Side chains at the interface of a minibinder and a fungal phosphatase

The target is a phosphotyrosine protein phosphatase I domain-containing protein from Agaricomycotina.

Target sequence: MASTSDAPQLKVLIVCLGNICRSPMGEAVLQDIAKKRGLDIVVDSCGTAGYHVGDEPDERTIAVCQKHGVPISSHARKVAKSDFTQFTHILASDENNFKNLISIKPENATAEVRLWGSYLDGKSIPDPYYGRTNAFENVFQQCVRLSNAFLDDVTAKANL

Starting binder sequence: SDKELFKKYLKASKFMLENVSEDAFDLREALTQFLNQAKKMVPDSENEEAEKKRLKKGFKILVKAYKKYLKEQKKKKKGGGKGGKKKR

Predicted structure:
């Protein structure tokens, strides 16, 4: 592994509404898949709204990650304008998240802001908060597919 | 009793949704999801306690968010003094 002071590193921010269901799950899944691929990336998550700031992930998010052997540990935070220069990629879980991100994006932003689904099928991740347990399993499987699609895209571009 | 509470949640959330601007995407989405869930829970006598707890917590969060929204809207109108929000 060749690491220099200027080595480019992927820093990916997963975003949903409250940062307790979709984005902590997406953070955990993407980090796990990247690690299994031998990729050294930074992954974090946040919410467009501050409804749950300071909270751990929803117990159902934690349970589904544990079921699949995926480590998860985070506390909810709201997106900050500085995220748009600290991260290389900001991935919105759904169209409303995307619209909110674009509305607050500063002029000096350097991050590529996209709907996460735009790397695969263009679909949003449904908010499972009021759903039942199978909704969380469905989101987990979607995060796996989206993580693979994202990593395939960015690694193909880096390989030239 | 929980049935009557959830009916009150339905009425309040519908009122809030009707009074939130169309470009307040997060609040509108949260209110819509809450409304749909509360509507589903009113007639069902077999709602799980965890579902009830989440709905009650969700309502408190939405009320707080709605009050914050109203405060922000008041600041916008205060600058005009005449309610003119027209711009080009």

Every structure and outcome here comes from computational prediction of the binding interface, not from measurement.

What happens when the starting binder takes Phe25→Leu, Ala30→Ser and Lys57→Phe together? Predicted binding is greatly reduced. In the binder's second helix, Phe25 lies against target Lys99 and Asn100, and Ala30 grazes target Leu17 and Tyr51; Lys57, in the third helix, brushes target Asp55. The variant cannot be placed reliably on the target, so no single replacement can be blamed. The starting design remains the running best.

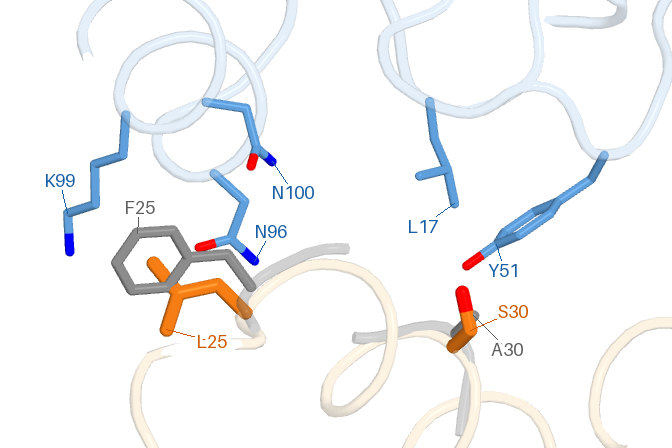
Phe25→Leu and Ala30→Ser near target Leu17, Tyr51, Lys99 and Asn100, with the variant laid onto the earlier pose, old side chains gray, new ones orange and target residues blue. Throughout, dashed lines are the polar contacts of just the one model drawn; a bond that most other predictions lack is treated as absent in the text.

What does Asp26→Asn do in the binder's second helix? It leaves predicted binding essentially unchanged. Aspartate rests against target Leu17 and Thr48 and hydrogen-bonds to Thr48 and Asn100. Asparagine, similar in size but neutral, keeps these contacts, touches target Ala49 and adds hydrogen bonds involving backbone atoms, to target Thr48 and Tyr51. The negative charge appears dispensable, but the running best stands.

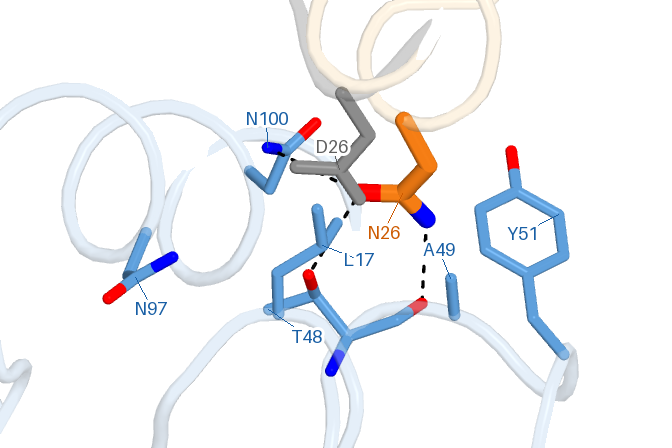
Asp26→Asn among target Leu17, Thr48, Ala49, Tyr51 and Asn100.

How about Asp26→Gln with Glu51→Leu? Predicted binding is sharply reduced, and the variant's position on the target is uncertain. Glutamine is longer than aspartate and may fit poorly beside target Thr48, while leucine cannot make the salt bridge that Glu51, in the binder's third helix, forms with target Arg132. Either could be responsible.

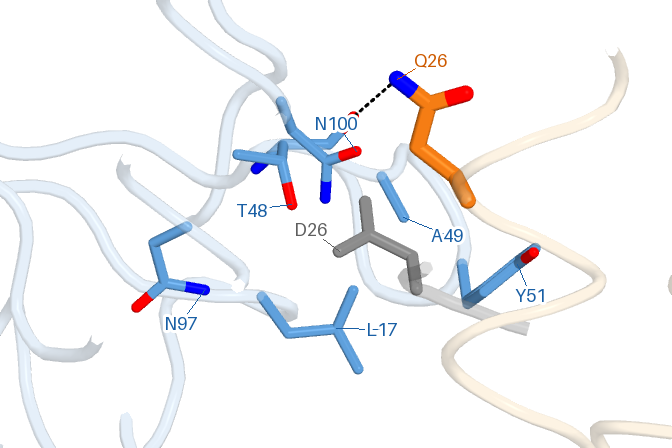
Asp26→Gln beside target Leu17, Thr48, Ala49 and Asn100.

What comes of Phe34→Leu in the binder's second helix? Predicted binding is about the same. Both side chains only skim target Tyr130, so the ring probably contributes little there. Binder Leu62 gains contact with target Tyr51 without evident benefit, and the replacement is not kept.

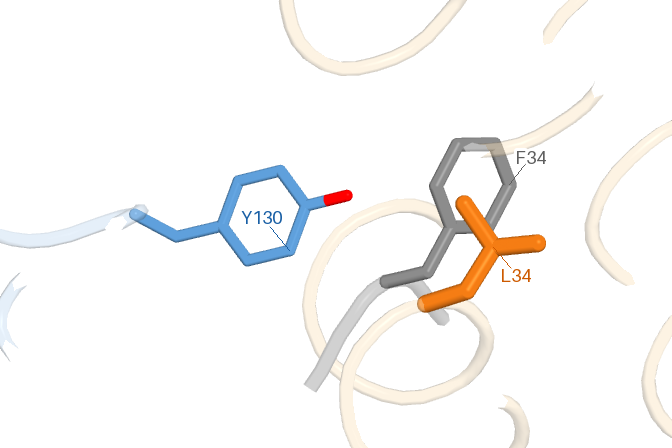
Phe34→Leu near target Tyr130.

And Gln37→Val, a turn further along that helix? Predicted binding is reduced. Valine still meets target Tyr130, as glutamine does, but other contacts shift. Binder Glu51 and Leu55 settle against target Arg132 and Tyr130, respectively, while binder Phe25 loses target Lys99 and binder Gln33 loses Tyr130. The short, branched side chain may seat the helix less well.

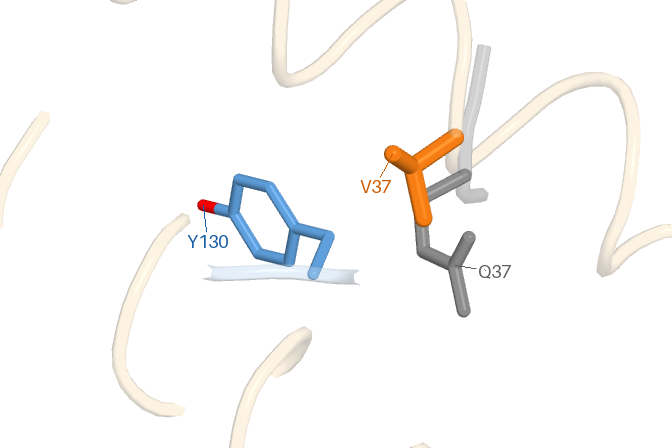
Gln37→Val beside target Tyr130.

How does the binder fare with Leu55→Gln, Gly58→Glu and Ile61→Tyr, all in its third helix? The result is reduced predicted binding, with no dependable placement. In the running best, Leu55 and Gly58 sit at the edge of target Tyr130, and Ile61 leans on target Tyr51. The larger side chains at 58 and 61 might crowd these rings, but their effects cannot be separated.

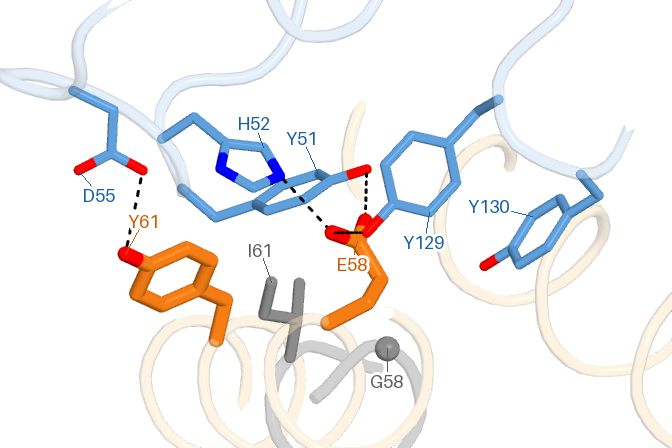
Gly58→Glu and Ile61→Tyr with target Tyr51, His52, Asp55, Tyr129 and Tyr130.

What follows from Asp26→Tyr alone? Predicted binding is greatly reduced. The aspartate's fit among target Leu17, Thr48 and Asn100 gives way to a complex too uncertain to read. Since asparagine is tolerated and the glutamine variant also fares badly, a reasonable inference is that this site has room only for a compact side chain.

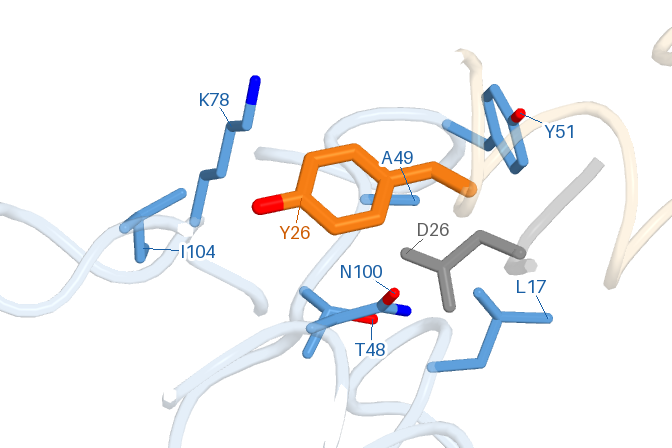
Asp26→Tyr among target Leu17, Thr48, Ala49, Tyr51 and Asn100.

What is the effect of Gly58→Ser in the binder's third helix? Predicted binding is improved. Glycine has no side chain and makes only glancing contact with target Tyr130, whereas serine hydrogen-bonds to both Tyr129 and Tyr130. Its hydroxyl seems to reach these partners without adding much bulk. This variant becomes the running best.

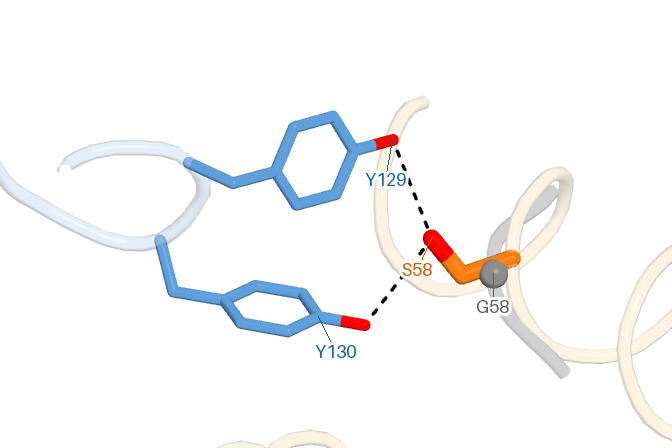
Gly58→Ser beside target Tyr129 and Tyr130.

Where do Leu27→Tyr, Arg54→Gln and Ser58→Ala take that design? To much reduced predicted binding. Binder Leu27 has a backbone hydrogen bond with target Tyr51, but tyrosine in its place holds no lasting contact. Alanine touches target Tyr129 and Tyr130 without serine's hydrogen bonds. Glutamine at 54 stays against target Arg60 and Tyr129, removes a like-charge pairing with the former and hydrogen-bonds to the latter. That looks helpful, but any benefit is apparently outweighed by the other changes.

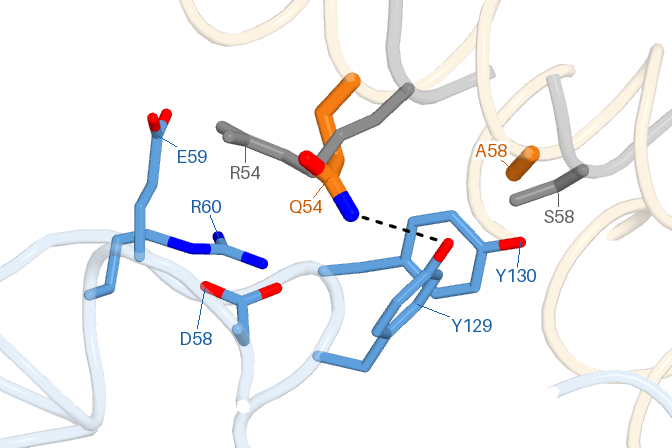
Arg54→Gln and Ser58→Ala with target Arg60, Tyr129 and Tyr130.

What do Asp26→Pro and Glu29→Gln do in the binder's second helix? Together they improve predicted binding. Proline gives up aspartate's hydrogen bonds and nestles against target Thr48, Ala49 and Asn100; it is compact, and near the start of a helix its rigid ring is often tolerated. Glu29 only grazes target Asn96 in the running best, while glutamine lies against Leu17 and Asn96 and hydrogen-bonds to target Asp94 and Asn97. A neutral amide plausibly suits Asp94 better than another acid does. Binder Phe25 also gains target Ser103, and binder Ser58 draws against target Tyr130 as binder Gln33 leaves it. Neither replacement can claim the credit alone, and both enter the running best.

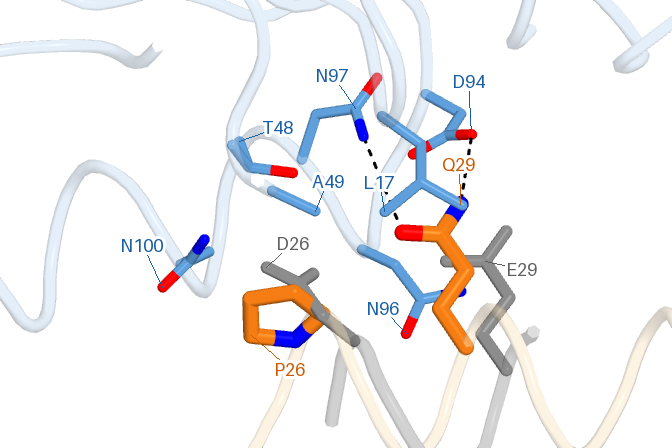
Asp26→Pro and Glu29→Gln with target Leu17, Thr48, Ala49, Asp94, Asn96, Asn97 and Asn100.

What about Glu46→Asp, in the loop between the binder's second and third helices? Predicted binding is effectively unchanged. Either residue hydrogen-bonds to target Arg132 through its backbone, which probably explains why side-chain length matters so little. The running best keeps its glutamate.

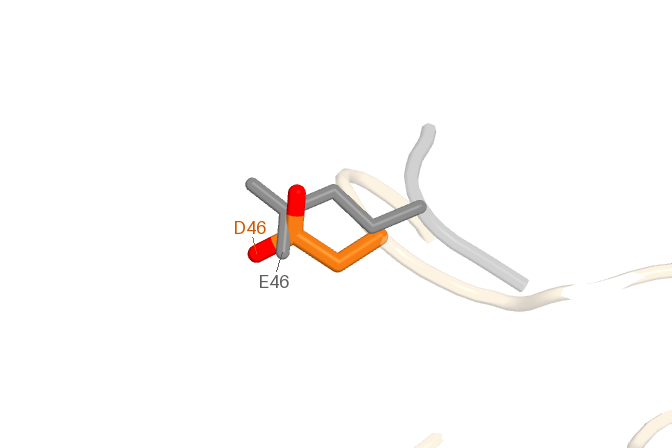
Glu46→Asp, with no target residue close enough to be drawn.

How does Leu55→Glu play out in the binder's third helix? There is no appreciable change in predicted binding. Glutamate lies more fully against target Tyr130 than leucine does, and binder Phe34 closes on the same residue. Added contact need not make a better design, and this replacement is not carried forward.

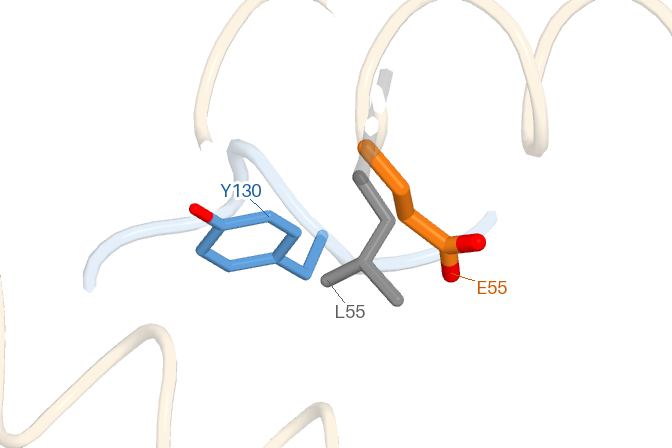
Leu55→Glu beside target Tyr130.

What results from combining Gln37→Lys, Asn47→Val and Ile61→Ala? Predicted binding is strongly reduced. Lysine keeps glutamine's contact with target Tyr130 and adds a hydrogen bond to its backbone. Valine, in the binder's loop, loses asparagine's faint contact with target Arg132, and alanine no longer reaches target Tyr51, although binder Ala30 now meets that residue. Losing isoleucine's hydrophobic support is a plausible cause, but it is not tested alone.

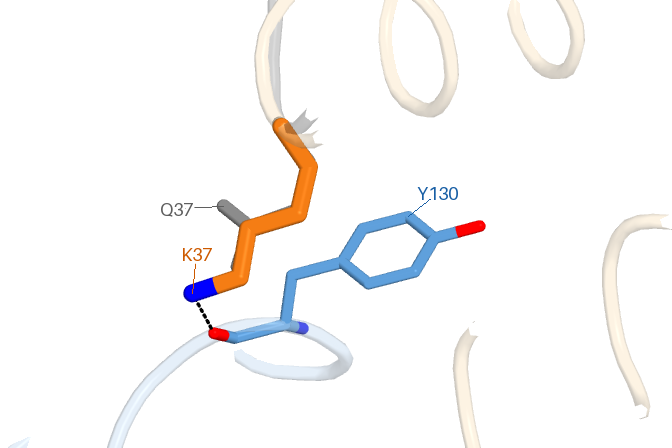
Gln37→Lys beside target Tyr130.

And if the binder takes Phe34→Met, Glu51→Gln and Ser58→His? Predicted binding is reduced by a wide margin. Methionine, like phenylalanine, only brushes target Tyr130. Glutamine trades the salt bridge with target Arg132 for a hydrogen bond to the backbone of Tyr130, and the bulky histidine keeps serine's hydrogen bond to Tyr130 but loses the one to Tyr129. The changes at 51 and 58 are the likelier causes.

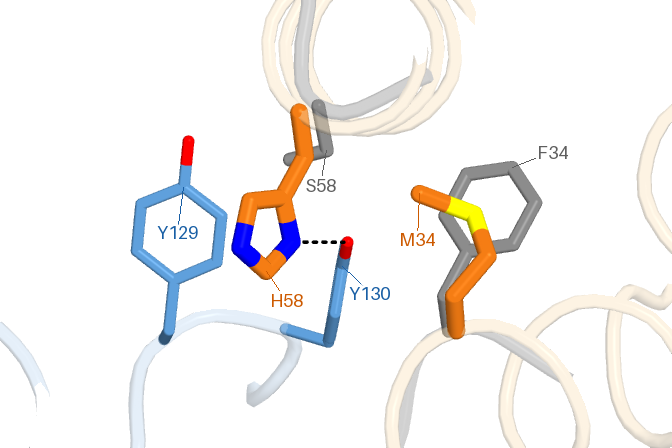
Ser58→His and Phe34→Met with target Tyr129 and Tyr130.

What do Phe25→Lys and Gln33→Asn bring to the binder's second helix? They bring greatly reduced predicted binding, and no trustworthy model of the complex. Phe25 covers target Lys99, Asn100 and Ser103, so lysine there could put a positive charge beside Lys99. Gln33 touches and hydrogen-bonds to target Asp127, which the shorter asparagine may fail to reach. Both explanations remain conjecture.

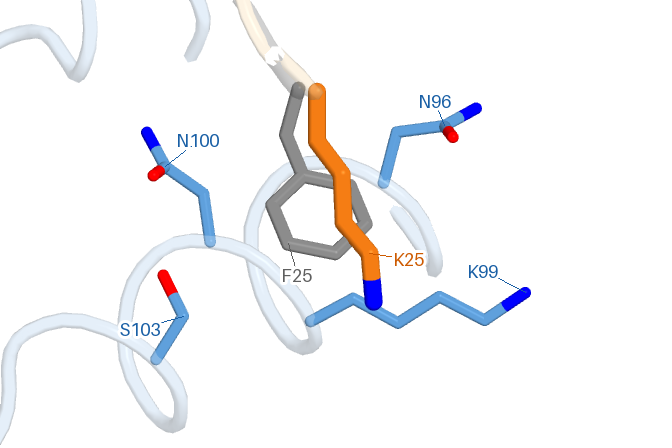
Phe25→Lys near target Asn96, Lys99, Asn100 and Ser103, with the variant laid onto the earlier pose.

How do Phe25→Ile, Glu46→Asp and Asn47→Tyr work out? Predicted binding is improved. Isoleucine keeps a hydrophobic surface against target Lys99 and Asn100 and exchanges target Ser103 for Asn96. In the binder's loop, position 46 loses its backbone hydrogen bond to target Arg132, and tyrosine only skims that arginine, as asparagine does. Binder Gln29 also loses its hydrogen bond to target Asn97. The contacts do not readily explain the gain, though Glu46→Asp makes no difference alone, which points toward the other replacements. All three join the running best.

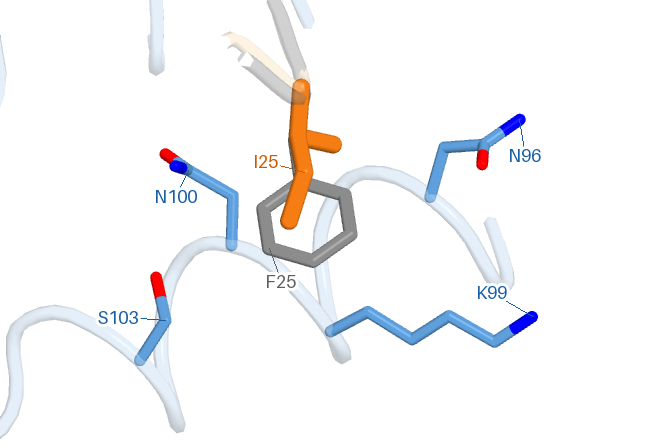
Phe25→Ile among target Asn96, Lys99, Asn100 and Ser103.

What does Tyr47→Lys do in that loop? Predicted binding is sharply reduced. Tyrosine makes only slight contact with target Arg132, yet with lysine the binder has no reliable placement. Repulsion between the lysine and that arginine is one possible reason.

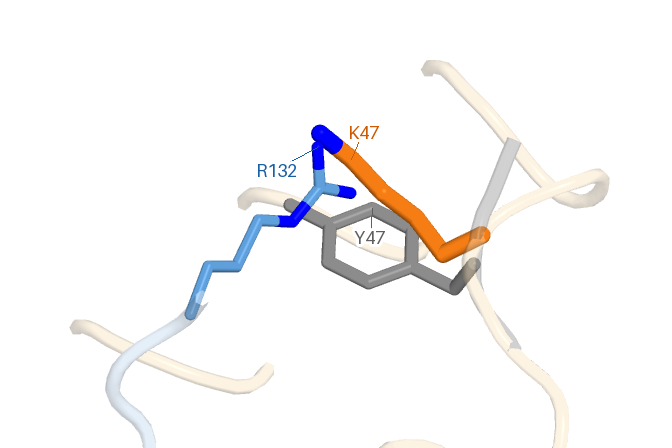
Tyr47→Lys near target Arg132, with the variant laid onto the earlier pose.

And Tyr47→Arg? Predicted binding is again greatly reduced. The new arginine finds no stable partner on the target, binder Glu51 loses its salt bridge with target Arg132, and binder Gln33 no longer rests against target Asp127. Together with the lysine result, this suggests that positive charge at 47 disturbs the binder's hold around Arg132. The running best keeps Tyr47.

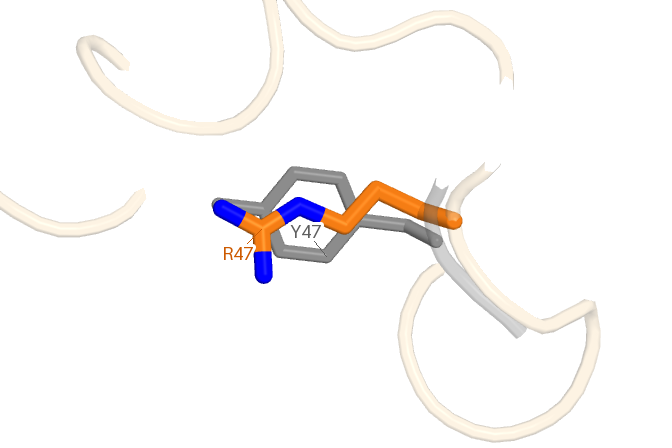
Tyr47→Arg, with the old binder laid onto the new pose and no target residue close enough to be drawn.

The best design overall therefore carries Phe25→Ile, Asp26→Pro, Glu29→Gln, Glu46→Asp, Asn47→Tyr and Gly58→Ser. Its predicted binding is greatly improved over the start, and its interface is modelled with confidence.

Final binder sequence: SDKELFKKYLKASKFMLENVSEDAIPLRQALTQFLNQAKKMVPDSDYEEAEKKRLKKSFKILVKAYKKYLKEQKKKKKGGGKGGKKKR

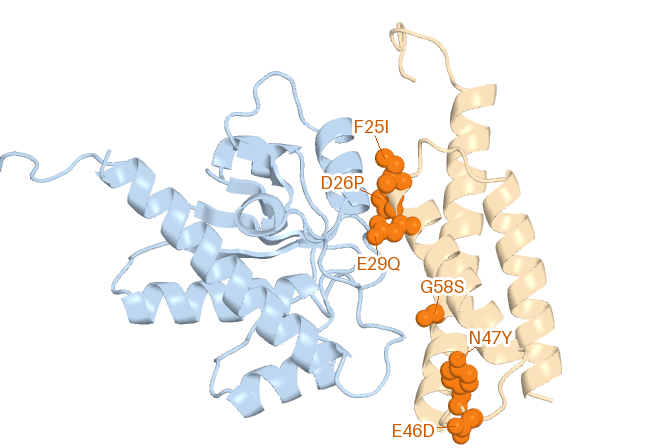
The whole final complex, with the target pale blue, the binder pale orange and side chains that differ from the start as orange spheres.

So what does this target want from a binder? Along the binder's second helix, the predictions favor a hydrophobic residue at 25 against target Asn96, Lys99 and Asn100, though the choice may matter: isoleucine appears in an improved variant and leucine in a much poorer one, each alongside other replacements. They favor a compact residue such as proline at 26 beside target Thr48 and Ala49, paired with glutamine at 29 reaching target Asp94. Glutamines at 33 and 37 meet target Asp127 and Tyr130.

Along the third helix, they favor serine at 58, hydrogen-bonded to target Tyr129 and Tyr130, the one improvement traced to a single replacement. They also favor keeping glutamate at 51 for target Arg132, and hydrophobic Ile61 and Ala65 against target Tyr51, although none of these is tested alone. Binder Arg54 lies against target Tyr129 and Arg60, and whether removing its charge would help remains open.

Binder positions 34, 46 and 55 tolerate the single replacements tried. The predictions argue against a bulky residue at 26, valine at 37 and positive charge at 47 and, less certainly, against lysine at 25, large side chains at 58 and loss of the salt bridge at 51.